Researcher: The target is an Imm33-like domain-containing protein: MNDMVSERQQRICDKFDLPAQAPEPMVALAIGSLAQSPIYGTRVALPENGTISWFIHCGEHDDALDFYQPLHAEHLHEMLPQVLDYLALPSGAKFILDREGYEDVWLEV

The starting antibody Fv, numbered sequentially along each chain, is: VH: QITLKESGPTLVKPTQTLTLTCTVSGFSLTKVAVHWIRQPPGKALEWLGVIHIIDRKVYNAAFMSRLTITKDNSKNQVVLTMNNMDPVDTATYYCARIKTTSLGFDYWGQGTLVTVSS VL: DIQMTQSPSSLSASVGDRVTITCKASQDVDTDLAWYQQKPGKAPKLLIYDASTRRTGVPDRFSGSGYGTDFTFTISSLQPEDIATYFCQQDYKSPITFGQGTKLEIK

Modelled complex:
Amino acid sequence: MNDMVSERQQRICDKFDLPAQAPEPMVALAIGSLAQSPIYGTRVALPENGTISWFIHCGEHDDALDFYQPLHAEHLHEMLPQVLDYLALPSGAKFILDREGYEDVWLEV
Amino acid sequence: QITLKESGPTLVKPTQTLTLTCTVSGFSLTKVAVHWIRQPPGKALEWLGVIHIIDRKVYNAAFMSRLTITKDNSKNQVVLTMNNMDPVDTATYYCARIKTTSLGFDYWGQGTLVTVSS
Amino acid sequence: DIQMTQSPSSLSASVGDRVTITCKASQDVDTDLAWYQQKPGKAPKLLIYDASTRRTGVPDRFSGSGYGTDFTFTISSLQPEDIATYFCQQDYKSPITFGQGTKLEIK
């Protein structure tokens, strides 16, 4: 288990007064959406047999079955570095970011 | 050329409801959050609240019982509604934008002075 | 709420002087600290954000530094047009809060 919470991730959690929750090694990313803005993230509770809690897309959401694809989170440093510091936000968290520093983080109740 | 401009009444009686409109130009309300901030004469600025790009609102707890912020993206308008005005609410009211939490308010409206008196 | 306390509340200095204003946060605000200039009857003008980054077009005599709870704003060589009130502001936690201001006058 190398799912430690980084110092930067802890700072984001502290900023929003949320407990840190180590991310899984995998995220669901809408790879075809990466040219768009803003960047949306939602962390759901892990399903019984699931290994992915984070769902991330850019721009318009699409209900297509292949919209999200599983991705090792380590690839995000090249593909979508803006989300890295937010991945320790707990289940129920949502974020909206962009590539110019827009930030909105909250917990969906 | 990014602009924000506040419009609405400049005189309100105690207990009445204040409605101010911020009209923006040069950016989209679907991409940038707009905040309301006020400044009582000779006093510090007070943050009232924000409406985010998806209409999610965050209010200063000191005002939240009587504060509503709404927007219409197609009209480029953000609307502040504040109920039960009191003479202590006399202030210059500003709308301002902030692109990111660490970048500060880079563009402000000129402000509108609202006087609350009988 | 995070309280922002400025020192001094007012200050008089000569053209060419180095001016220093401090801002203390009641809690850690990381580097989410901005400095504004406000002239009478005008909206605030952003000078410094992220504690130390000058906004484009702001003269380099204006600078900021600090981290956490203790922040400093400096005018390296005071000019006549710098007469104004200066405010700090944190945007680390809601609600956004402002310092009470420092009124700067020229002798």

Modeller: All structures and binding effects here are predictions, not measurements, and may be mistaken.

Researcher: How does VH I53L + VH K99S fare?

Modeller: It ranks far lower than the start. VH Ile53, in CDR-H2, nestles against target Pro38, Ile96 and Tyr102, and its backbone hydrogen-bonds to that tyrosine. VH Lys99, in CDR-H3, only grazes target Glu100 and Tyr102. The variant cannot be placed reliably, so the effects of reshaping one side chain and removing the other's charge stay unresolved.

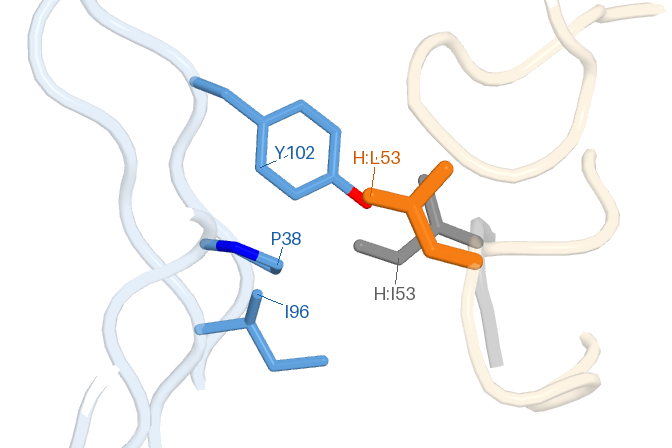
VH I53L near target Pro38, Ile96 and Tyr102, with the old side chain gray, the new one orange and target residues blue. Here and below, any dashes link polar atoms that lie close in one sampled model; the description keeps to bonds found in a majority of the models.

Researcher: What about VH I54L + VL D91E?

Modeller: That is a predicted loss. VH Ile54 makes hydrophobic contact with target Ile96 and Trp106, while VL Asp91, in CDR-L3, hardly reaches target Lys15. Both replacements are conservative, and without a dependable bound structure the contacts do not explain the drop.

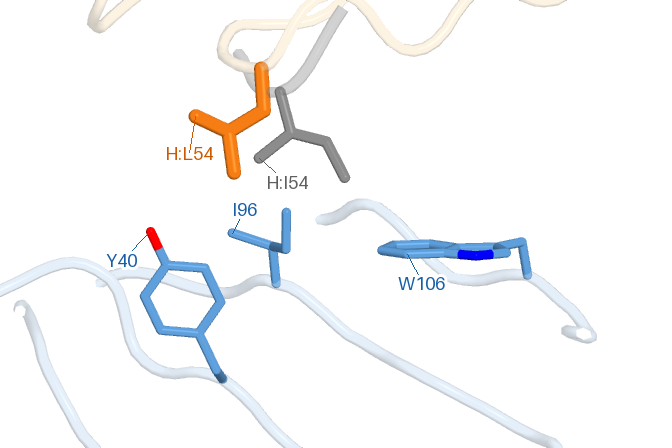
VH I54L beside target Tyr40, Ile96 and Trp106.

Researcher: And VH H52Y + VL K93Y?

Modeller: It is predicted to bind worse. VH His52 hydrogen-bonds to target Tyr102 and rests against target Asp104. VL Lys93 lies along target Lys15 and forms a salt bridge with target Asp17. The new contacts are uncertain, but a neutral tyrosine cannot keep that bridge, which may contribute.

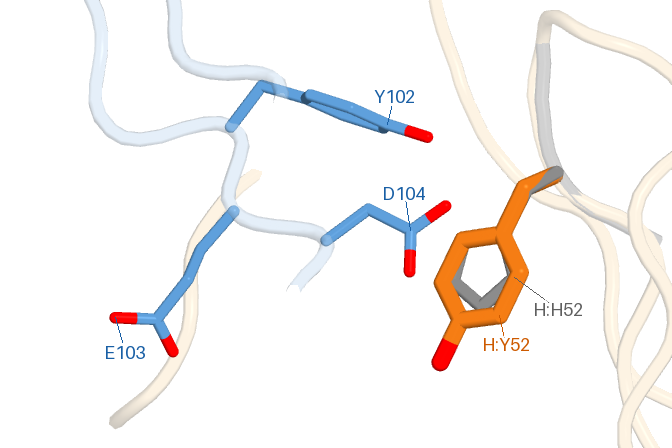
VH H52Y with target Tyr102, Glu103 and Asp104.

Researcher: What does VH R56G do alone?

Modeller: It brings a large predicted loss. VH Arg56, in CDR-H2, forms a salt bridge with target Asp104 and leans on target Trp106. Arginine's flat, positive tip suits an acid next to an aromatic ring. Glycine has no side chain for either, probably explaining why no convincing complex emerges.

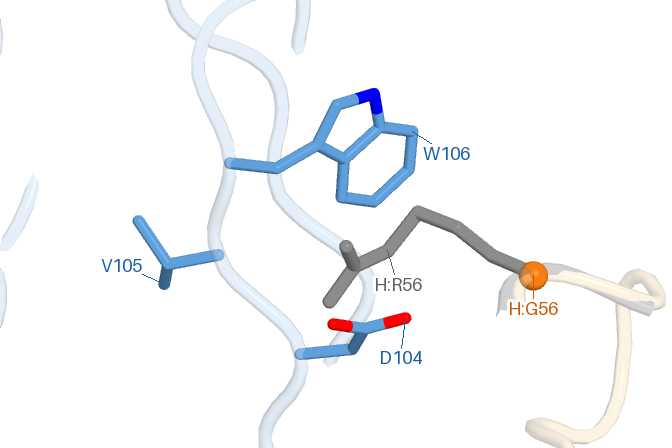
VH R56G laid onto the earlier design's pose, with target Asp104, Val105 and Trp106.

Researcher: How about VH I53M + VH R56M?

Modeller: This is expected to be a much weaker binder, and its placement is unclear. Methionine keeps VH 53 hydrophobic but lacks isoleucine's branching. At VH 56 it offers length without a charge for target Asp104. Either replacement could contribute.

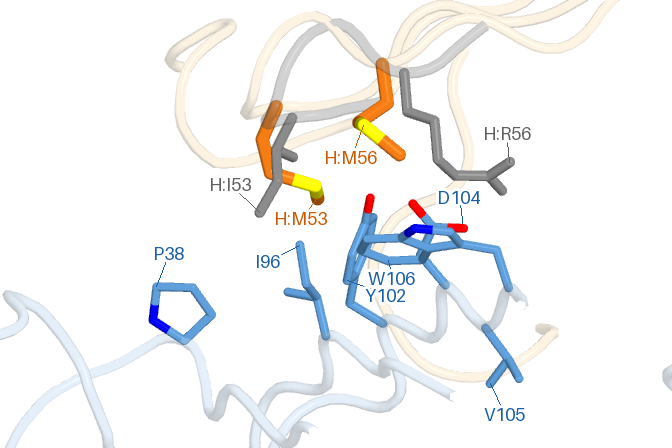
VH I53M + VH R56M overlaid on the earlier pose, with target Pro38, Ile96, Tyr102, Asp104 and Trp106.

Researcher: And VH R56N + VL Y92L?

Modeller: The pair ranks far lower, with no trustworthy binding geometry. Short, neutral asparagine cannot reproduce the salt bridge to target Asp104, and leucine removes the VL Tyr92 ring that sits against target Lys15. Their shares of the loss cannot be separated.

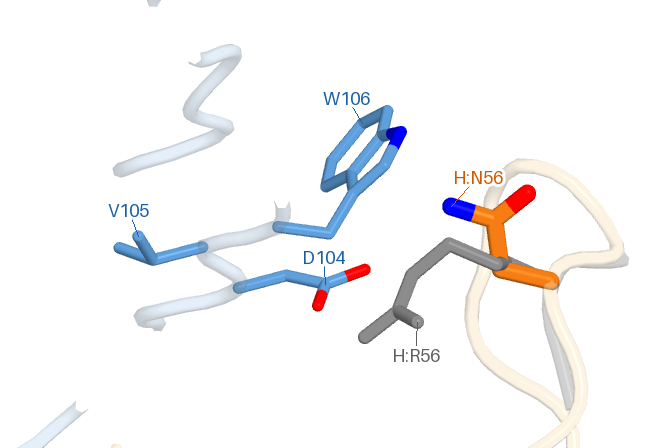
VH R56N superimposed on the earlier pose, beside target Asp104, Val105 and Trp106.

Researcher: What happens with VH I53W?

Modeller: Predicted binding is worse. Tryptophan is much bulkier than isoleucine and may fit poorly against target Pro38, Ile96 and Tyr102. That is an inference, because the variant's own contacts are unresolved.

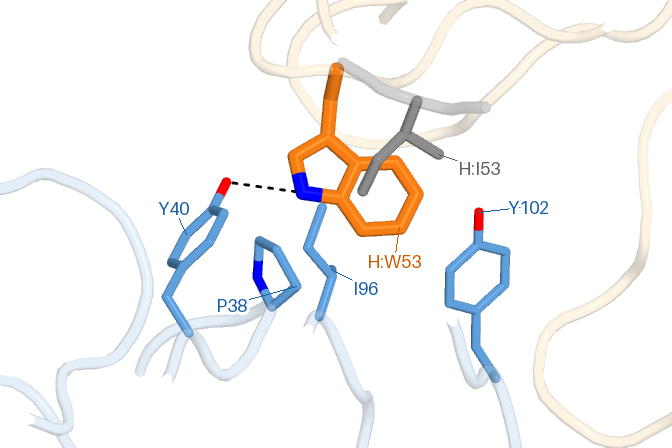
VH I53W among target Pro38, Tyr40, Ile96 and Tyr102.

Researcher: Where does VH I54D + VH T101V land?

Modeller: It ranks about level, so the start remains the incumbent. VH Asp54 keeps contact with target Ile96, loses target Trp106 and brings a like charge near target Asp104. In CDR-H3, VH Thr101 only brushes target Lys15, Gly101 and Glu103, whereas valine meets that glutamate and makes a backbone-to-backbone hydrogen bond with the glycine. A cost and a benefit may be cancelling.

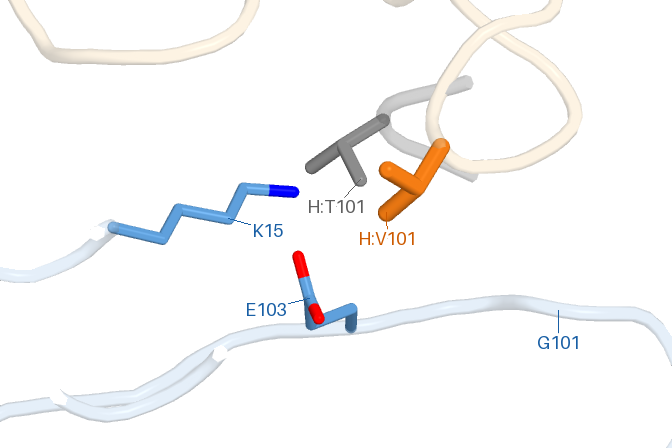
VH T101V with target Lys15, Gly101 and Glu103.

Researcher: What of VH I54D + VH R56Q?

Modeller: The predicted loss is large. No reliable complex is available, but the pair removes a hydrophobic partner of target Ile96 and Trp106, adds an acid and takes away the positive partner of target Asp104. CDR-H2 plausibly becomes too negative for this patch.

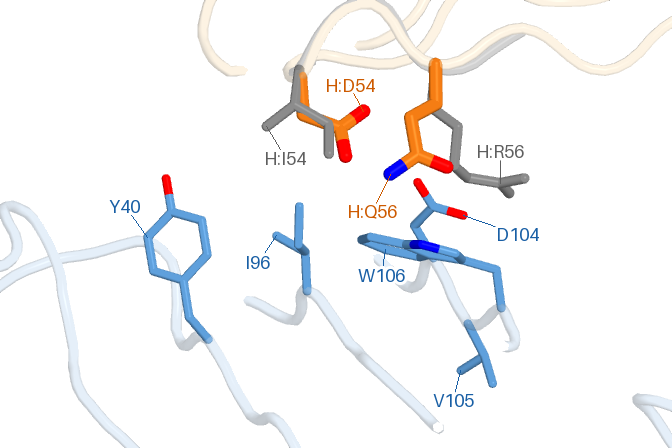
VH I54D + VH R56Q laid onto the earlier pose, with target Tyr40, Ile96, Asp104 and Trp106.

Researcher: How does VL D32Y + VL Y92W compare?

Modeller: It is a predicted gain and becomes the incumbent. In CDR-L1, VL Asp32 gives up its salt bridge with target Lys15, and the new tyrosine lies against that lysine instead. VL Trp92 spans target Arg11, Asp14 and Lys15, where the old tyrosine meets only the lysine. VL Lys93 stops resting against target Lys15. Broader aromatic coverage of this helix may outweigh the lost contacts, though neither replacement can be credited alone.

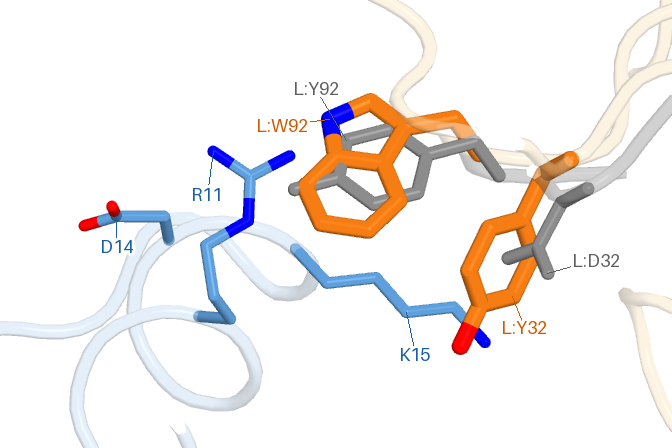
VL D32Y + VL Y92W beside target Arg11, Asp14 and Lys15.

Researcher: On that background, what does VH R56Y do?

Modeller: It is predicted to bind far worse and has no well-defined position on the target. Tyrosine could in principle meet target Trp106, but it cannot replace arginine's salt bridge with target Asp104, a likely reason for the loss.

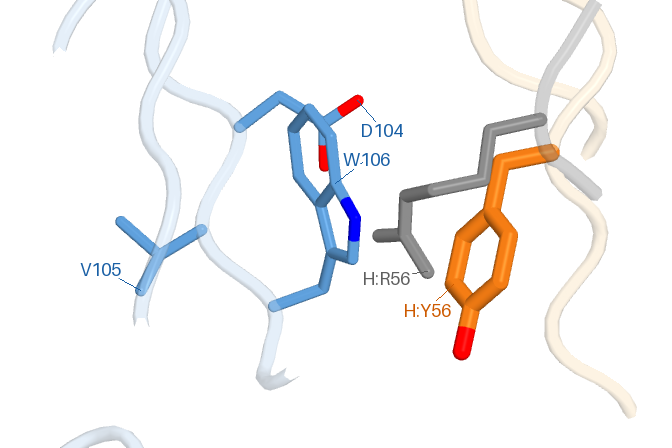
VH R56Y near target Asp104, Val105 and Trp106.

Researcher: And VH T101K?

Modeller: This variant ranks far higher and takes over as incumbent. VH Thr101 hydrogen-bonds to target Lys15 in the preceding incumbent. Lysine instead runs alongside target Glu103, forms a salt bridge with it and hydrogen-bonds to target Tyr86, while its backbone bonds to that of target Gly101. Nearby, VH Thr100 gains contact with target Glu100 but loses its hydrogen bond to the target Gly101 backbone, and VL Tyr32 loses contact with target Lys15. Lysine's reach and charge appear to more than repay those losses.

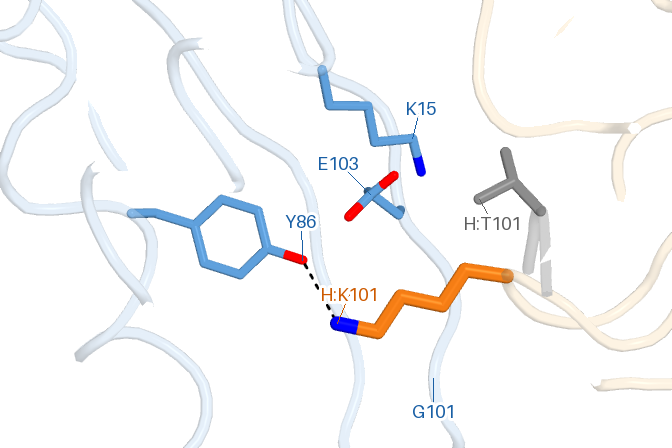
VH T101K with target Lys15, Tyr86, Gly101 and Glu103.

Researcher: What comes of VH H52F?

Modeller: Predicted binding is essentially unchanged, and the incumbent keeps histidine. Phenylalanine retains the contact with target Asp104 but drops the hydrogen bond to target Tyr102, suggesting that this bond is dispensable when a suitable ring fills the space.

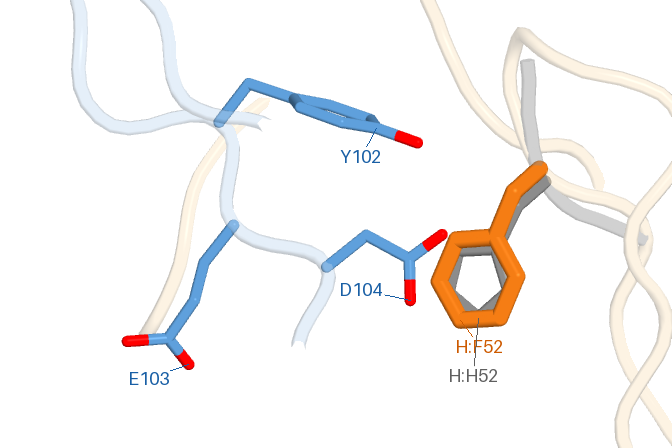
VH H52F beside target Tyr102, Glu103 and Asp104.

Researcher: How about VH A33G + VH K101N?

Modeller: It is expected to be a far weaker binder. VH 33, in CDR-H1, only skims target Tyr102 as either residue. VH Asn101 loses lysine's bonds to target Tyr86, Gly101 and Glu103, keeping just a faint touch on the glycine. VL Lys93 also trades a hydrogen bond to the target Lys15 backbone for simple contact with that residue. The contacts point toward VH 101, although the added glycine could affect its own loop.

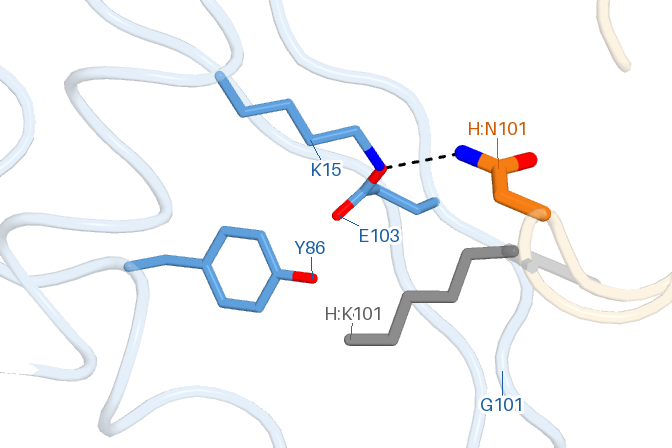
VH K101N near target Lys15, Tyr86, Gly101 and Glu103.

Researcher: With VH Lys101 in place, how does VH R56Y fare?

Modeller: It is again a large predicted loss, with no credible bound arrangement. The added CDR-H3 contacts apparently cannot make up for losing arginine's hold on target Asp104 and Trp106.

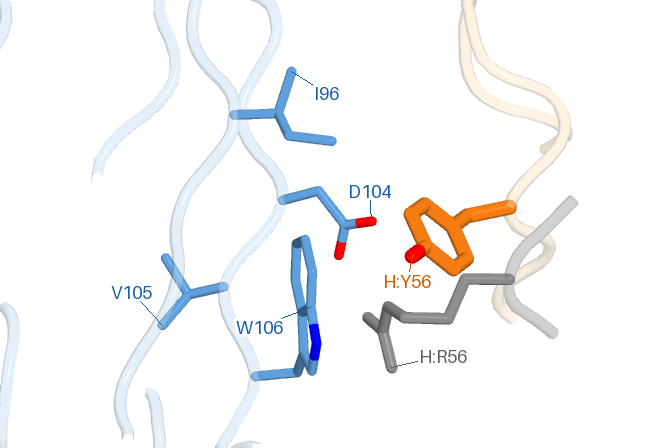
VH R56Y with target Ile96, Asp104, Val105 and Trp106.

Researcher: And VH K31I + VL K93R?

Modeller: That ranks lower, so both lysines stay. VH 31, in CDR-H1, remains marginal, grazing target Tyr102 and now target Asp98. VL Arg93 preserves lysine's hydrogen bonds to the backbone of target Asp14 and Lys15 and its salt bridge with target Asp17, against which it now also rests. Elsewhere, VH His52 switches its hydrogen bond from target Tyr102 to Asp104, and VH Lys99 engages target Glu100 and Gly101 as VH Thr100 lets go of them. These mixed shifts give no clear cause.

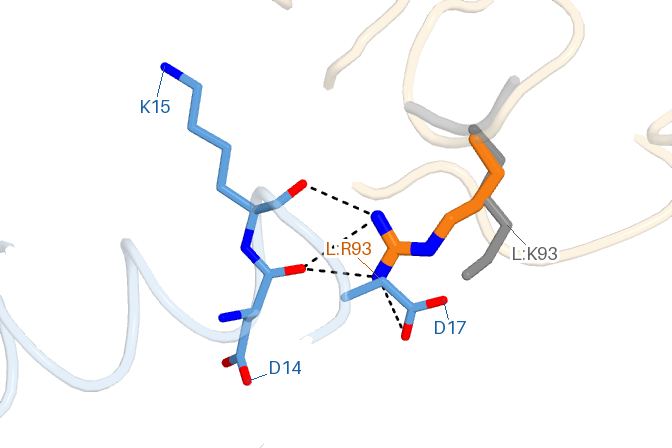
VL K93R with target Asp14, Lys15 and Asp17, the old binder laid onto the new pose.

Researcher: What does VH T100G give?

Modeller: It is predicted to bind better and becomes the incumbent, despite making less direct contact at that position. VH Thr100, in CDR-H3, sits against target Glu100 and Gly101, whereas glycine only brushes those residues and target Tyr102. Its neighbour, VH Lys101, gains contact with target Gly101. Removing a branched side chain may let the loop settle more snugly.

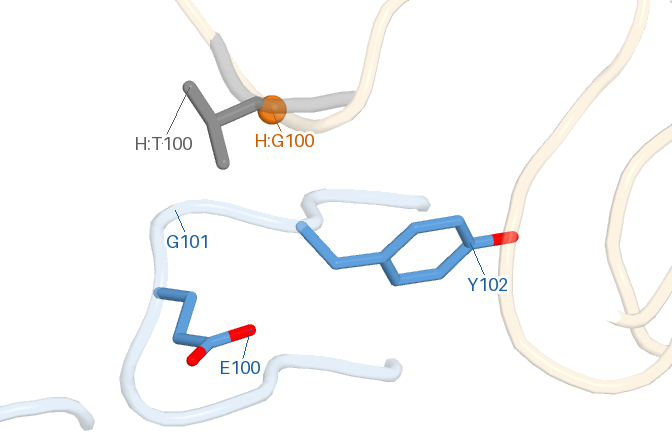
VH T100G beside target Glu100, Gly101 and Tyr102.

Researcher: Which design ranks highest overall?

Modeller: The one carrying VH T100G + VH T101K + VL D32Y + VL Y92W, predicted to bind far better than the start: VH: QITLKESGPTLVKPTQTLTLTCTVSGFSLTKVAVHWIRQPPGKALEWLGVIHIIDRKVYNAAFMSRLTITKDNSKNQVVLTMNNMDPVDTATYYCARIKGKSLGFDYWGQGTLVTVSS VL: DIQMTQSPSSLSASVGDRVTITCKASQDVDTYLAWYQQKPGKAPKLLIYDASTRRTGVPDRFSGSGYGTDFTFTISSLQPEDIATYFCQQDWKSPITFGQGTKLEIK

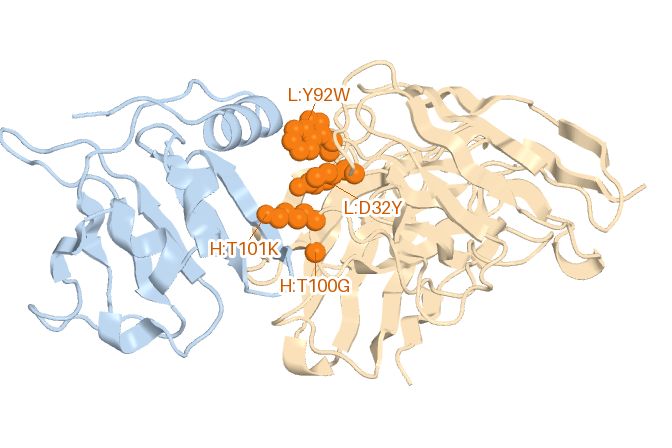
The whole final complex, with the target pale blue, the binder pale orange and side chains that differ from the start as orange spheres.

Researcher: What does this target want from a binder?

Modeller: The predictions favor long, positive side chains facing its acids, above all VH Arg56 at target Asp104 and Trp106, and VH Lys101 at target Glu103 and Tyr86. In the final model, VH Lys99 also pairs with target Glu100, VL Lys93 with target Asp17, and VL Asp28 and Asp30 with target Arg11.

They also favor isoleucines at VH 53 and 54 for the hydrophobic surface of target Pro38, Tyr102, Ile96 and Trp106, glycine at VH 100, and VL Trp92 against the helix, introduced together with VL Tyr32. VH 52 accepts histidine or phenylalanine. The things to avoid are tryptophan at VH 53, a short neutral side chain at VH 101, and giving up VH Arg56, since every variant without it ranks far lower.